Minibinder variants against a MIP18 family-like protein

Target, a MIP18 family-like domain-containing protein from Pentapetalae: MRWFSHFLNKFLHHLRNIKDPEHPHSLEELRVISEDAIEVEDHCSFVRVTFTPTVNSCGMALVIALCLRMKLMRSLPSRYKVDIRVAPGSHSDEAIVNKQVNDKERVAASQEQPLILDLIDHCLAPSYD

Starting minibinder, 88 residues: SERRRRAAREVFERAVRQAERVARERGDESALRSLANIRAEFEAQTGGVPDLEEFFARARRVAAIFLFAFFFELPPELKDELRRVMRQ

The predicted pose of the binder on its target:
């Protein structure tokens, strides 16, 4: 019980200070993410983060999703499988966002695109402290 | 200047039209809906923005989202042009 909560708190620690792309607040402060929305199965090296976008805009939901994915990819051992989900019913384009952020080829291509990386790194910078 | 804003809008519009053409050829209704939302977002973020620096900050954000979502549907030269016009 205590080790379970401590383990989940480590994952939340990686994500909590990511800056929202539209607001002067972190994802945790805006309740975009919370501990109960992080699912970890360590023996399978699997993590799922379900998030609630702050706005109905498809583009900002995708930015949040990509920031979450990129931070976990950079912070976790390479054996970890990362799954990012929009909270069901919280966004009109949840299926599209879920498909795109979990598309390994798109994510790999994005890591070589300065236009995309500049946007992501701006949001991620506070989370490395 | 208004000339730089117009160029950014024109290149973005050409890139979106190319992605729409590919989506229609594939019968990809999900992609077409996503492109419609991206068009609406570009207008919402950049419409009526008087400050040039702020215009491009917002335009780059939407362009980055579009490029991520439709990276494989665009020819290299159009991707390069989009990146150049947004860098200003």
């Amino acid at each position: 019980m205590r080790w379970f909560s401590h383990f989940l708190n480590k994952f939340l620690h990686h994500l909590r200070n990511i800056k929202d792309p539209e607001h002067p607040h972190s994802l945790e402060e805006l309740r975009v993410i919370s501990e109960d929305a992080i699912e970890v199965e360590d023996h399978c090296s699997f993590v799922r983060v379900t998030f609630t976008p702050t706005v109905n805009s498809c583009g900002m939901a995708l930015v949040i999703a990509l920031c979450l994915r990129m931070k976990l990819m950079r912070s976790l051992p390479s054996r970890y499988k990362v799954d990012i989900r929009v909270a069901p019913g919280s966004h009109s384009d949840e299926a599209i966002v879920n498909k795109q952020v979990n598309d390994k080829e798109r994510v790999a291509a994005s890591q070589e695109q300065p236009l995309i990386l500049d946007l992501i790194d701006h949001c991620l910078a506070p989370s490395y402290d | 200047s208004e000339r730089r804003r117009r160029a950014a809008r024109e290149v973005f519009e050409r890139a979106v039209r190319q992605a729409e053409r590919v989506a229609r050829e594939r019968g990809d209704e999900s992609a077409l809906r996503s492109l419609a939302n991206i068009r609406a977002e570009f207008e919402a973020q950049t419409g009526g923005v008087p400050d040039l620096e702020e215009f491009f900050a917002r335009a780059r954000r939407v362009a980055a989202i579009f490029l991520f979502a439709f990276f494989f549907e665009l020819p290299p030269e159009l991707k390069d042009e989009l990146r150049r016009v947004m860098r200003q």

The site is largely helical. Binder helix 3 lies across a nonpolar target surface that includes Leu62, Val63, Leu115, Ile116 and Leu119 and is bordered by Arg106, while helix 4 reaches target Gln113. All structures and binding effects here are computed, not measured.

1. F70Q replaces a helix 3 phenylalanine that only grazes target Arg106. Judged against the starting design, this candidate's predicted hold on the target is far looser. No reliable bound structure emerges, so contacts cannot explain the loss, though the ring may support the binder's own fold. Phe70 stays.

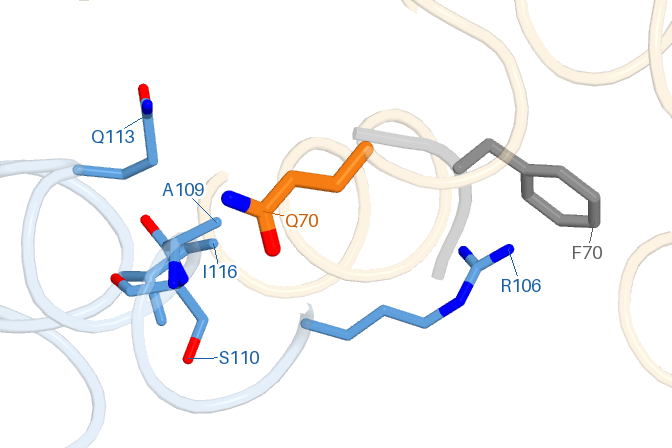
F70Q near target Arg106, Ala109 and Gln113, with the old side chain in gray, the new one in orange and target residues in blue. These views use one predicted model apiece and draw its polar contacts as dashes; a bond that most other predictions lack is treated as absent in the text.

2. R83N shortens a helix 4 arginine that hydrogen-bonds to target Gln113. In brief, the prediction is much better. Asn83 keeps that bond, adds one to the backbone of target Leu115, and rests against Pro114 and Leu115. Binder Leu67, Leu82 and Met86 also gain contact with Leu115, suggesting that the short amide lets the helices settle closer. R83N is carried forward.

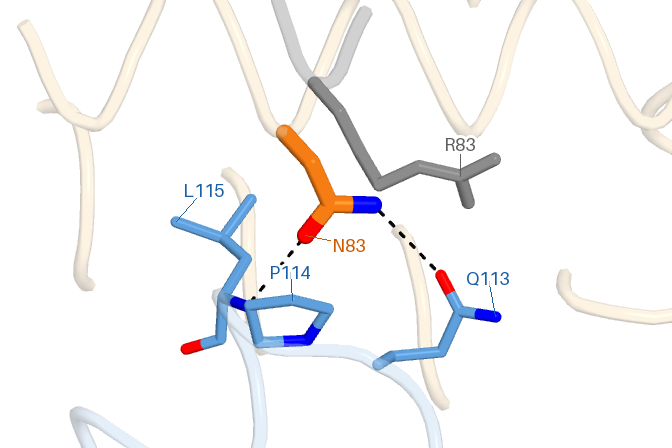
R83N beside target Gln113, Pro114 and Leu115.

3. L67A and F68Y change neighbors on helix 3. Leu67 touches target Gln113, Leu115 and Ile116, while Phe68 sits among target residues including Leu62, Leu66, Gln100 and Val107. With both mutations in place, predicted binding is weaker than for the best design so far. Ala67 reaches only Ile116, and Tyr68 loses Gln100 and Val107. Reduced packing or a poorly accommodated hydroxyl could be responsible. Neither is kept.

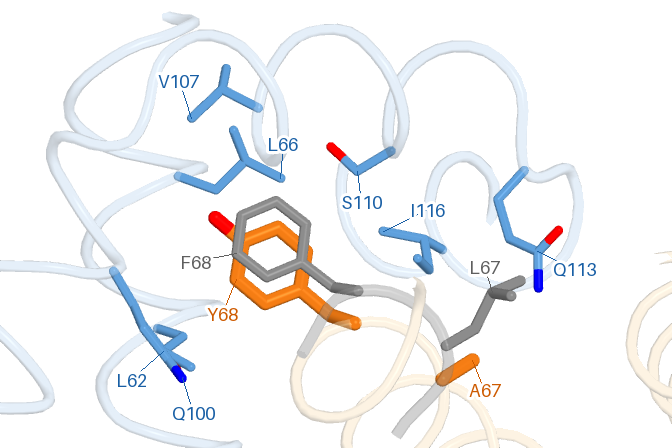
L67A and F68Y among target Leu62, Leu66, Gln100, Val107 and Ile116.

4. R60W and F68W replace binder Arg60, which leans on target Leu115, and Phe68 in its largely nonpolar pocket. The pair likely makes a far looser binder than the best design so far. Trp60 extends to target Asp118, Leu119 and His122, and Trp68 hydrogen-bonds to the target's Leu62 backbone, but binder Leu82 leaves Leu115. Either bulky ring may distort the fit despite the added contacts. Both are dropped.

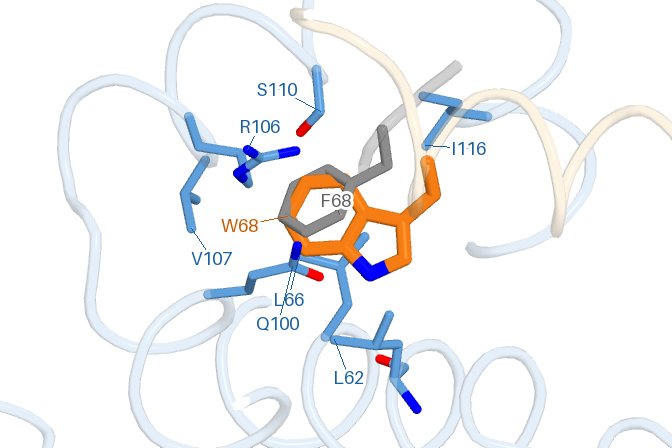
F68W among target Leu62, Leu66, Arg106 and Ile116.

5. R61F changes a helix 3 arginine in marginal contact with target Pro21, Met60 and Leu119. Against the best design so far, the modelled hold is neither firmer nor looser. Phe61 lies against target Met60, Val63 and Leu119, but this extra nonpolar contact seems to be worth little. Arg61 stays.

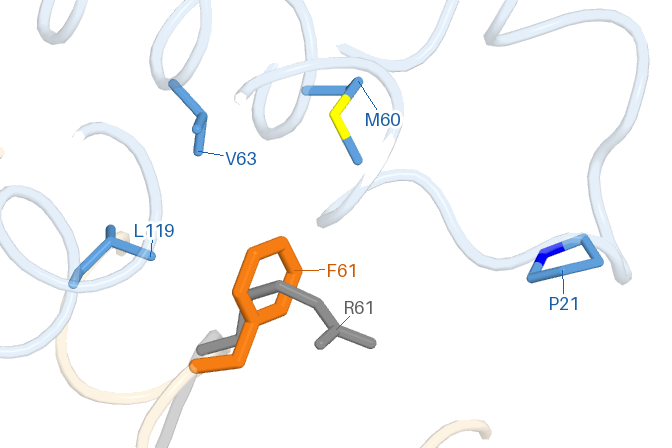
R61F near target Pro21, Met60, Val63 and Leu119.

6. A69E lengthens a helix 3 alanine whose backbone hydrogen-bonds to target Gln100 and Arg106. In a word, the prediction is better. Glu69 keeps the Arg106 bond, meets target Cys58, Gly59 and Leu62, and hydrogen-bonds to the Gly59 backbone. Gly59 lies near the start of a helix, where free backbone NH groups suit a carboxylate, which may explain the gain. A69E is carried forward.

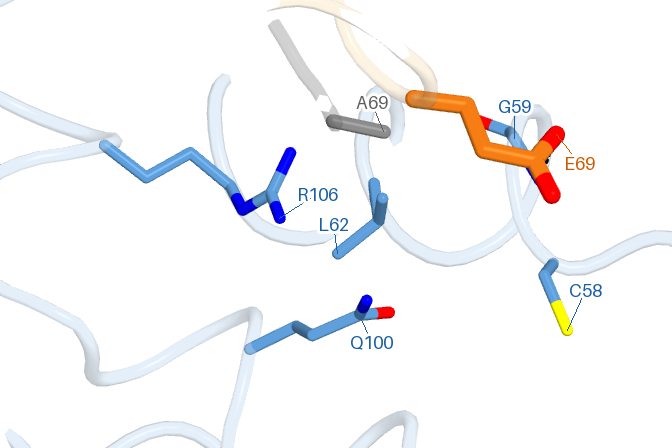
A69E with target Cys58, Gly59, Leu62 and Arg106.

7. A64Y enlarges a helix 3 alanine tucked against target Leu115 and Leu119. With it in place, computed binding is much weaker than for the best design so far. Tyr64 adds target Met60, and binder Arg61 forms a salt bridge with target Glu22, but Glu69 loses its contact with Cys58 and its bond to Gly59. The ring probably wedges the helix out of position. Ala64 stays.

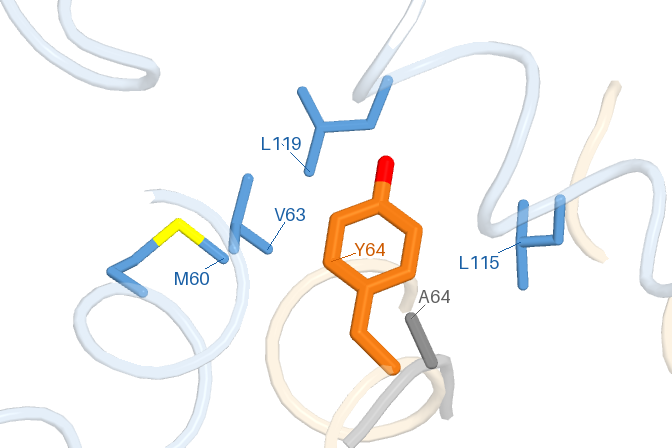
A64Y near target Met60, Leu115 and Leu119, with the old binder superimposed on the new pose.

8. F71M and M86V alter Phe71, which touches target Ala109 and Gln113, and Met86, which touches target Leu115. Together they are expected to give a looser binder than the best design so far. Met71 contacts target Arg106, Ala109 and Ser110, Val86 scarcely reaches Leu115, and binder Leu67 loses Gln113. The cost could come from losing either the ring or the reach of Met86. Neither is kept.

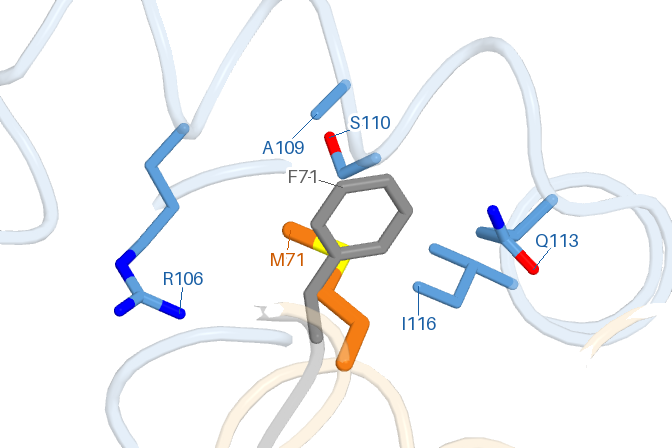
F71M beside target Arg106, Ala109, Ser110 and Gln113.

9. I38Y and F68A change Ile38 on helix 2, which has no lasting target contact, and Phe68, now against target Leu62, Val63, Leu66, Arg106, Ser110 and Ile116. Judged against the best design so far, the predicted hold is firmer. Tyr38 hydrogen-bonds to target Ser57 and the Gly59 backbone, Ala68 retains only its backbone bond to Arg106, and binder Ile65 gains target Leu119. The new bonds may outweigh the lost packing, or alanine may relieve crowding; the two effects cannot be separated. Both mutations are carried forward.

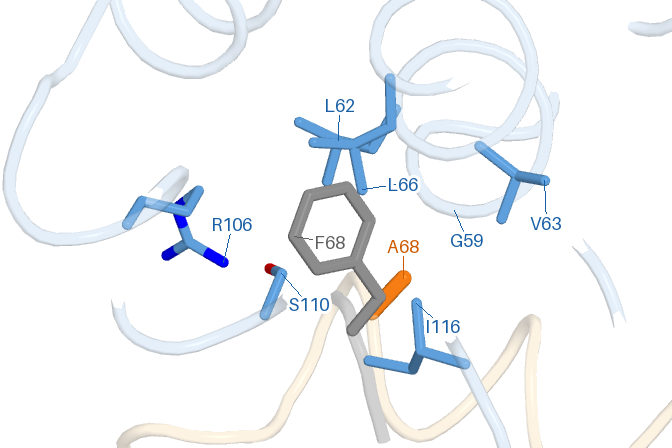
F68A among target Leu62, Val63, Leu66, Arg106 and Ile116.

10. L67G removes the side chain lying on target Gln113, Leu115 and Ile116. Put briefly, the prediction is far worse. The candidate cannot be placed on the target with confidence. Glycine plausibly both forfeits the packing and destabilizes helix 3. Leu67 stays.

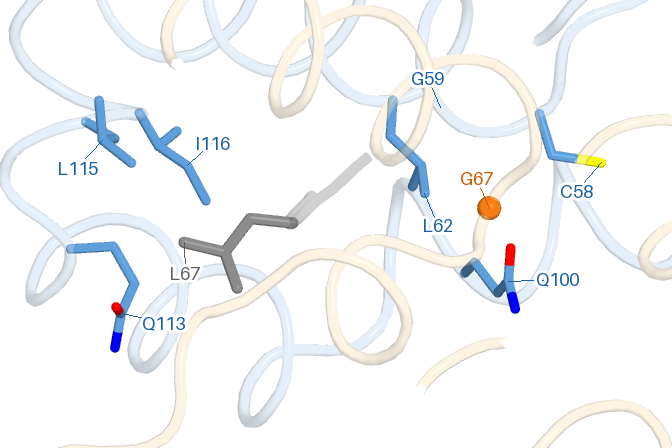
L67G superimposed on the earlier design's pose, near target Gln113, Leu115 and Ile116.

11. E69R and L82K replace Glu69, which engages target Cys58, Gly59 and Arg106, and Leu82, which now only brushes target Leu115. With both in place, modelled binding is far weaker than for the best design so far. Arg69 keeps Cys58 but neither hydrogen bond, and Lys82 remains peripheral. Binder Ile65, Leu67 and Ala68 also lose contacts. Arginine's inability to replace the carboxylate as an acceptor is a likely cause, though Lys82 may contribute. Both are dropped.

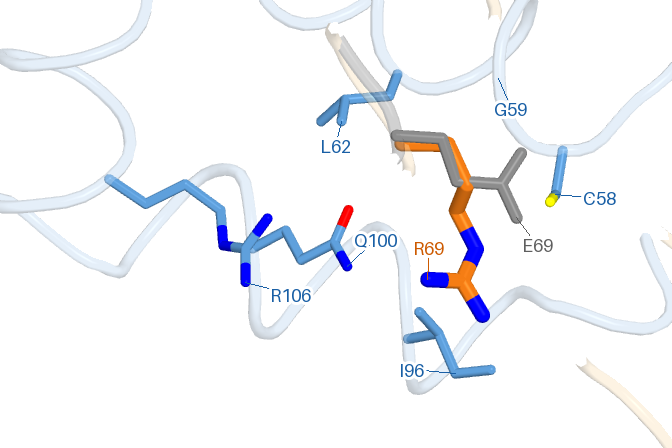
E69R with target Cys58, Gly59 and Arg106.

12. L82I reshapes the same helix 4 leucine at the fringe of target Leu115. It likely makes the binder neither tighter nor looser than the best design so far. Ile82 is similarly peripheral, which may explain the tolerance, although binder Leu67 loses target Gln113. Leu82 stays.

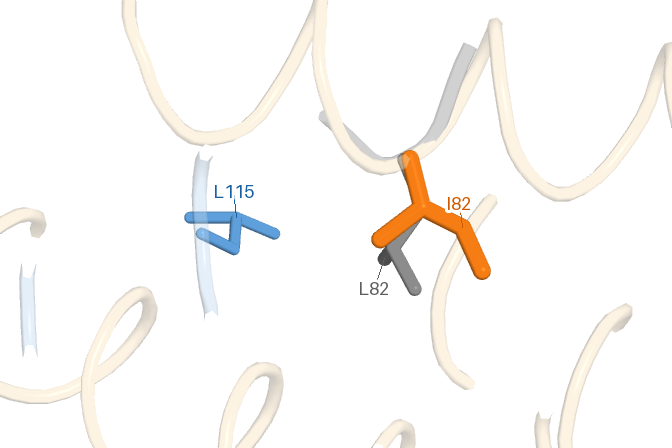
L82I near target Leu115.

13. L67K puts a charge where leucine meets target Gln113, Leu115 and Ile116. Against the best design so far, the computed hold is much looser. There is no dependable complex to inspect, but the glycine and lysine results together suggest that this position needs nonpolar bulk. Leu67 stays.

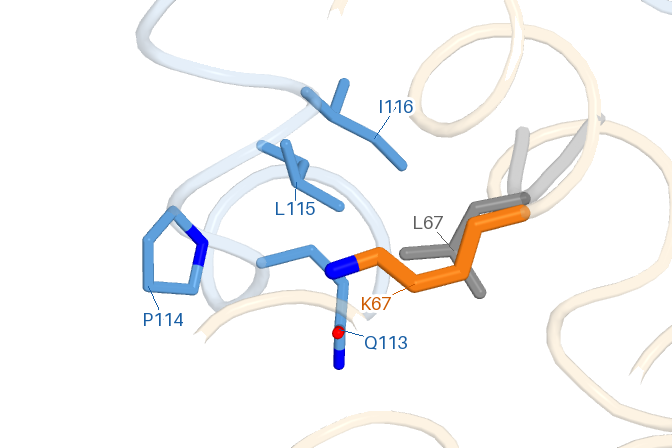
L67K superimposed on the earlier design's pose, beside target Gln113, Pro114, Leu115 and Ile116.

14. R61K exchanges one basic residue for another where Arg61 now rests on target Glu22. In a word, the prediction is neutral. Lys61 only skims target Pro21, Glu22 and Leu119. As with phenylalanine, the identity of this side chain seems to matter little. Arg61 stays.

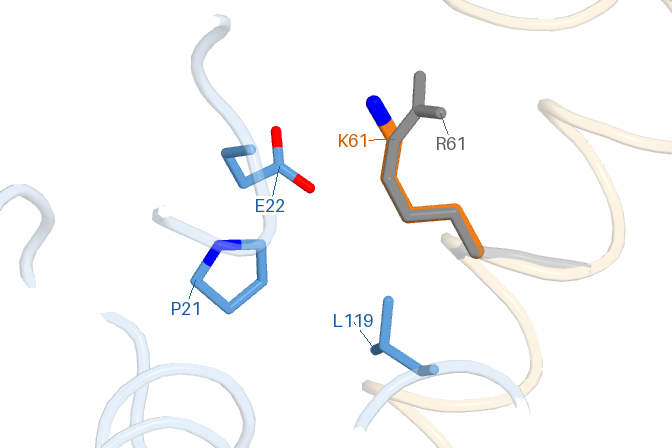
R61K near target Pro21, Glu22 and Leu119.

15. F72E replaces a helix 3 ring lying across target Glu105, Arg106 and Ala109. With it in place, predicted binding is about the same as for the best design so far. Glu72 contacts only Arg106 but forms a salt bridge with it, perhaps offsetting the lost packing. Phe72 stays.

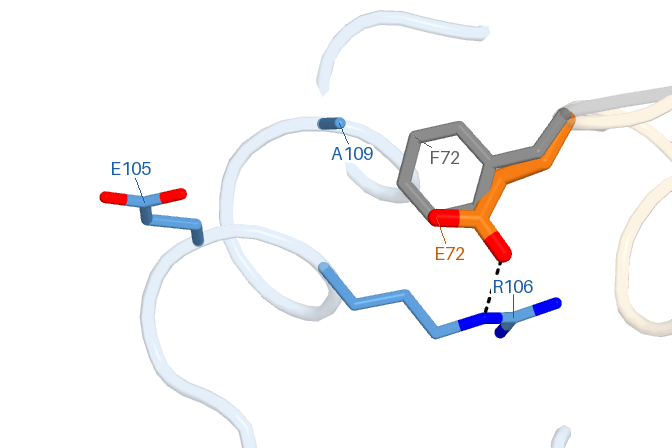
F72E beside target Glu105, Arg106 and Ala109.

16. R3E and R61K change Arg3 on helix 1, which has no stable target contact, and Arg61 beside target Glu22. The pair is expected to leave the binder neither tighter nor looser than the best design so far. Glu3 does not engage the target and Lys61 again only skims it, consistent with minor roles for both. Neither is kept.

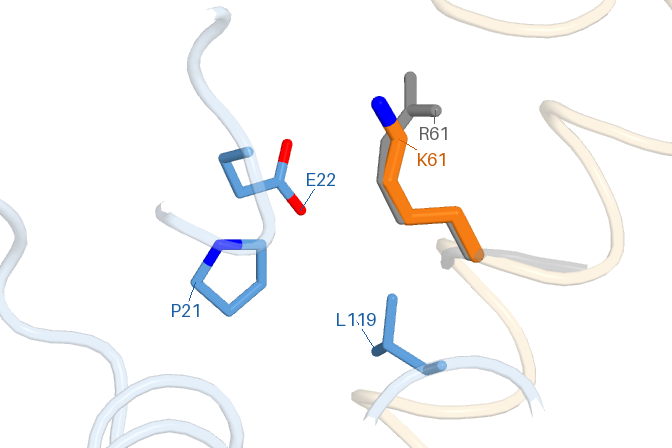
R61K with target Pro21, Glu22 and Leu119.

The best design overall is candidate 9, which carries I38Y, F68A, A69E and R83N and is predicted to bind far better than the start.

Final sequence: SERRRRAAREVFERAVRQAERVARERGDESALRSLANYRAEFEAQTGGVPDLEEFFARARRVAAIFLAEFFFELPPELKDELNRVMRQ

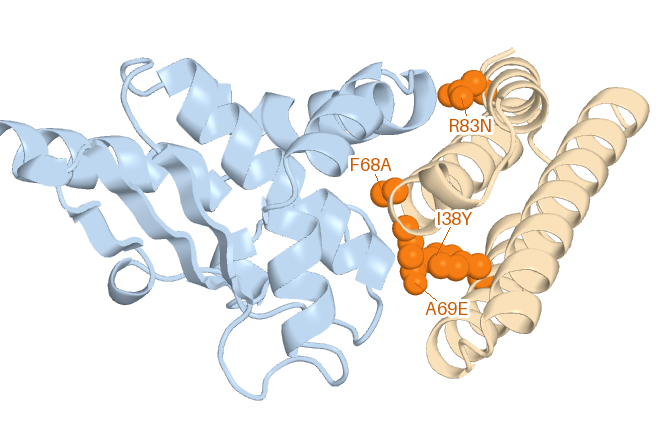
The final complex, with the target in pale blue, the binder in pale orange and the side chains that differ from the start as orange spheres.

The predictions favor nonpolar packing around target Leu115, Ile116 and Leu119, flanked by hydrogen bonds to the target backbone. On the binder, that means a small residue at 64, leucine at 67, a short amide at 83 for the Leu115 backbone and a carboxylate at 69 for the Gly59 backbone. Tyr38 and Ala68 are favored as a pair. Phe70 is worth keeping despite its slight contact, as are Phe71 and Met86, which are tested only together.

Binder positions 3 and 61 appear tolerant, 72 accepts a ring or an acid against target Arg106, and 82 accepts isoleucine. The predictions argue against a large ring at 64, glycine or lysine at 67 and glutamine at 70. They also disfavor Ala67 with Tyr68, Trp60 with Trp68, and Arg69 with Lys82. Added contact alone does not ensure stronger predicted binding, especially when it displaces a bond to the target backbone.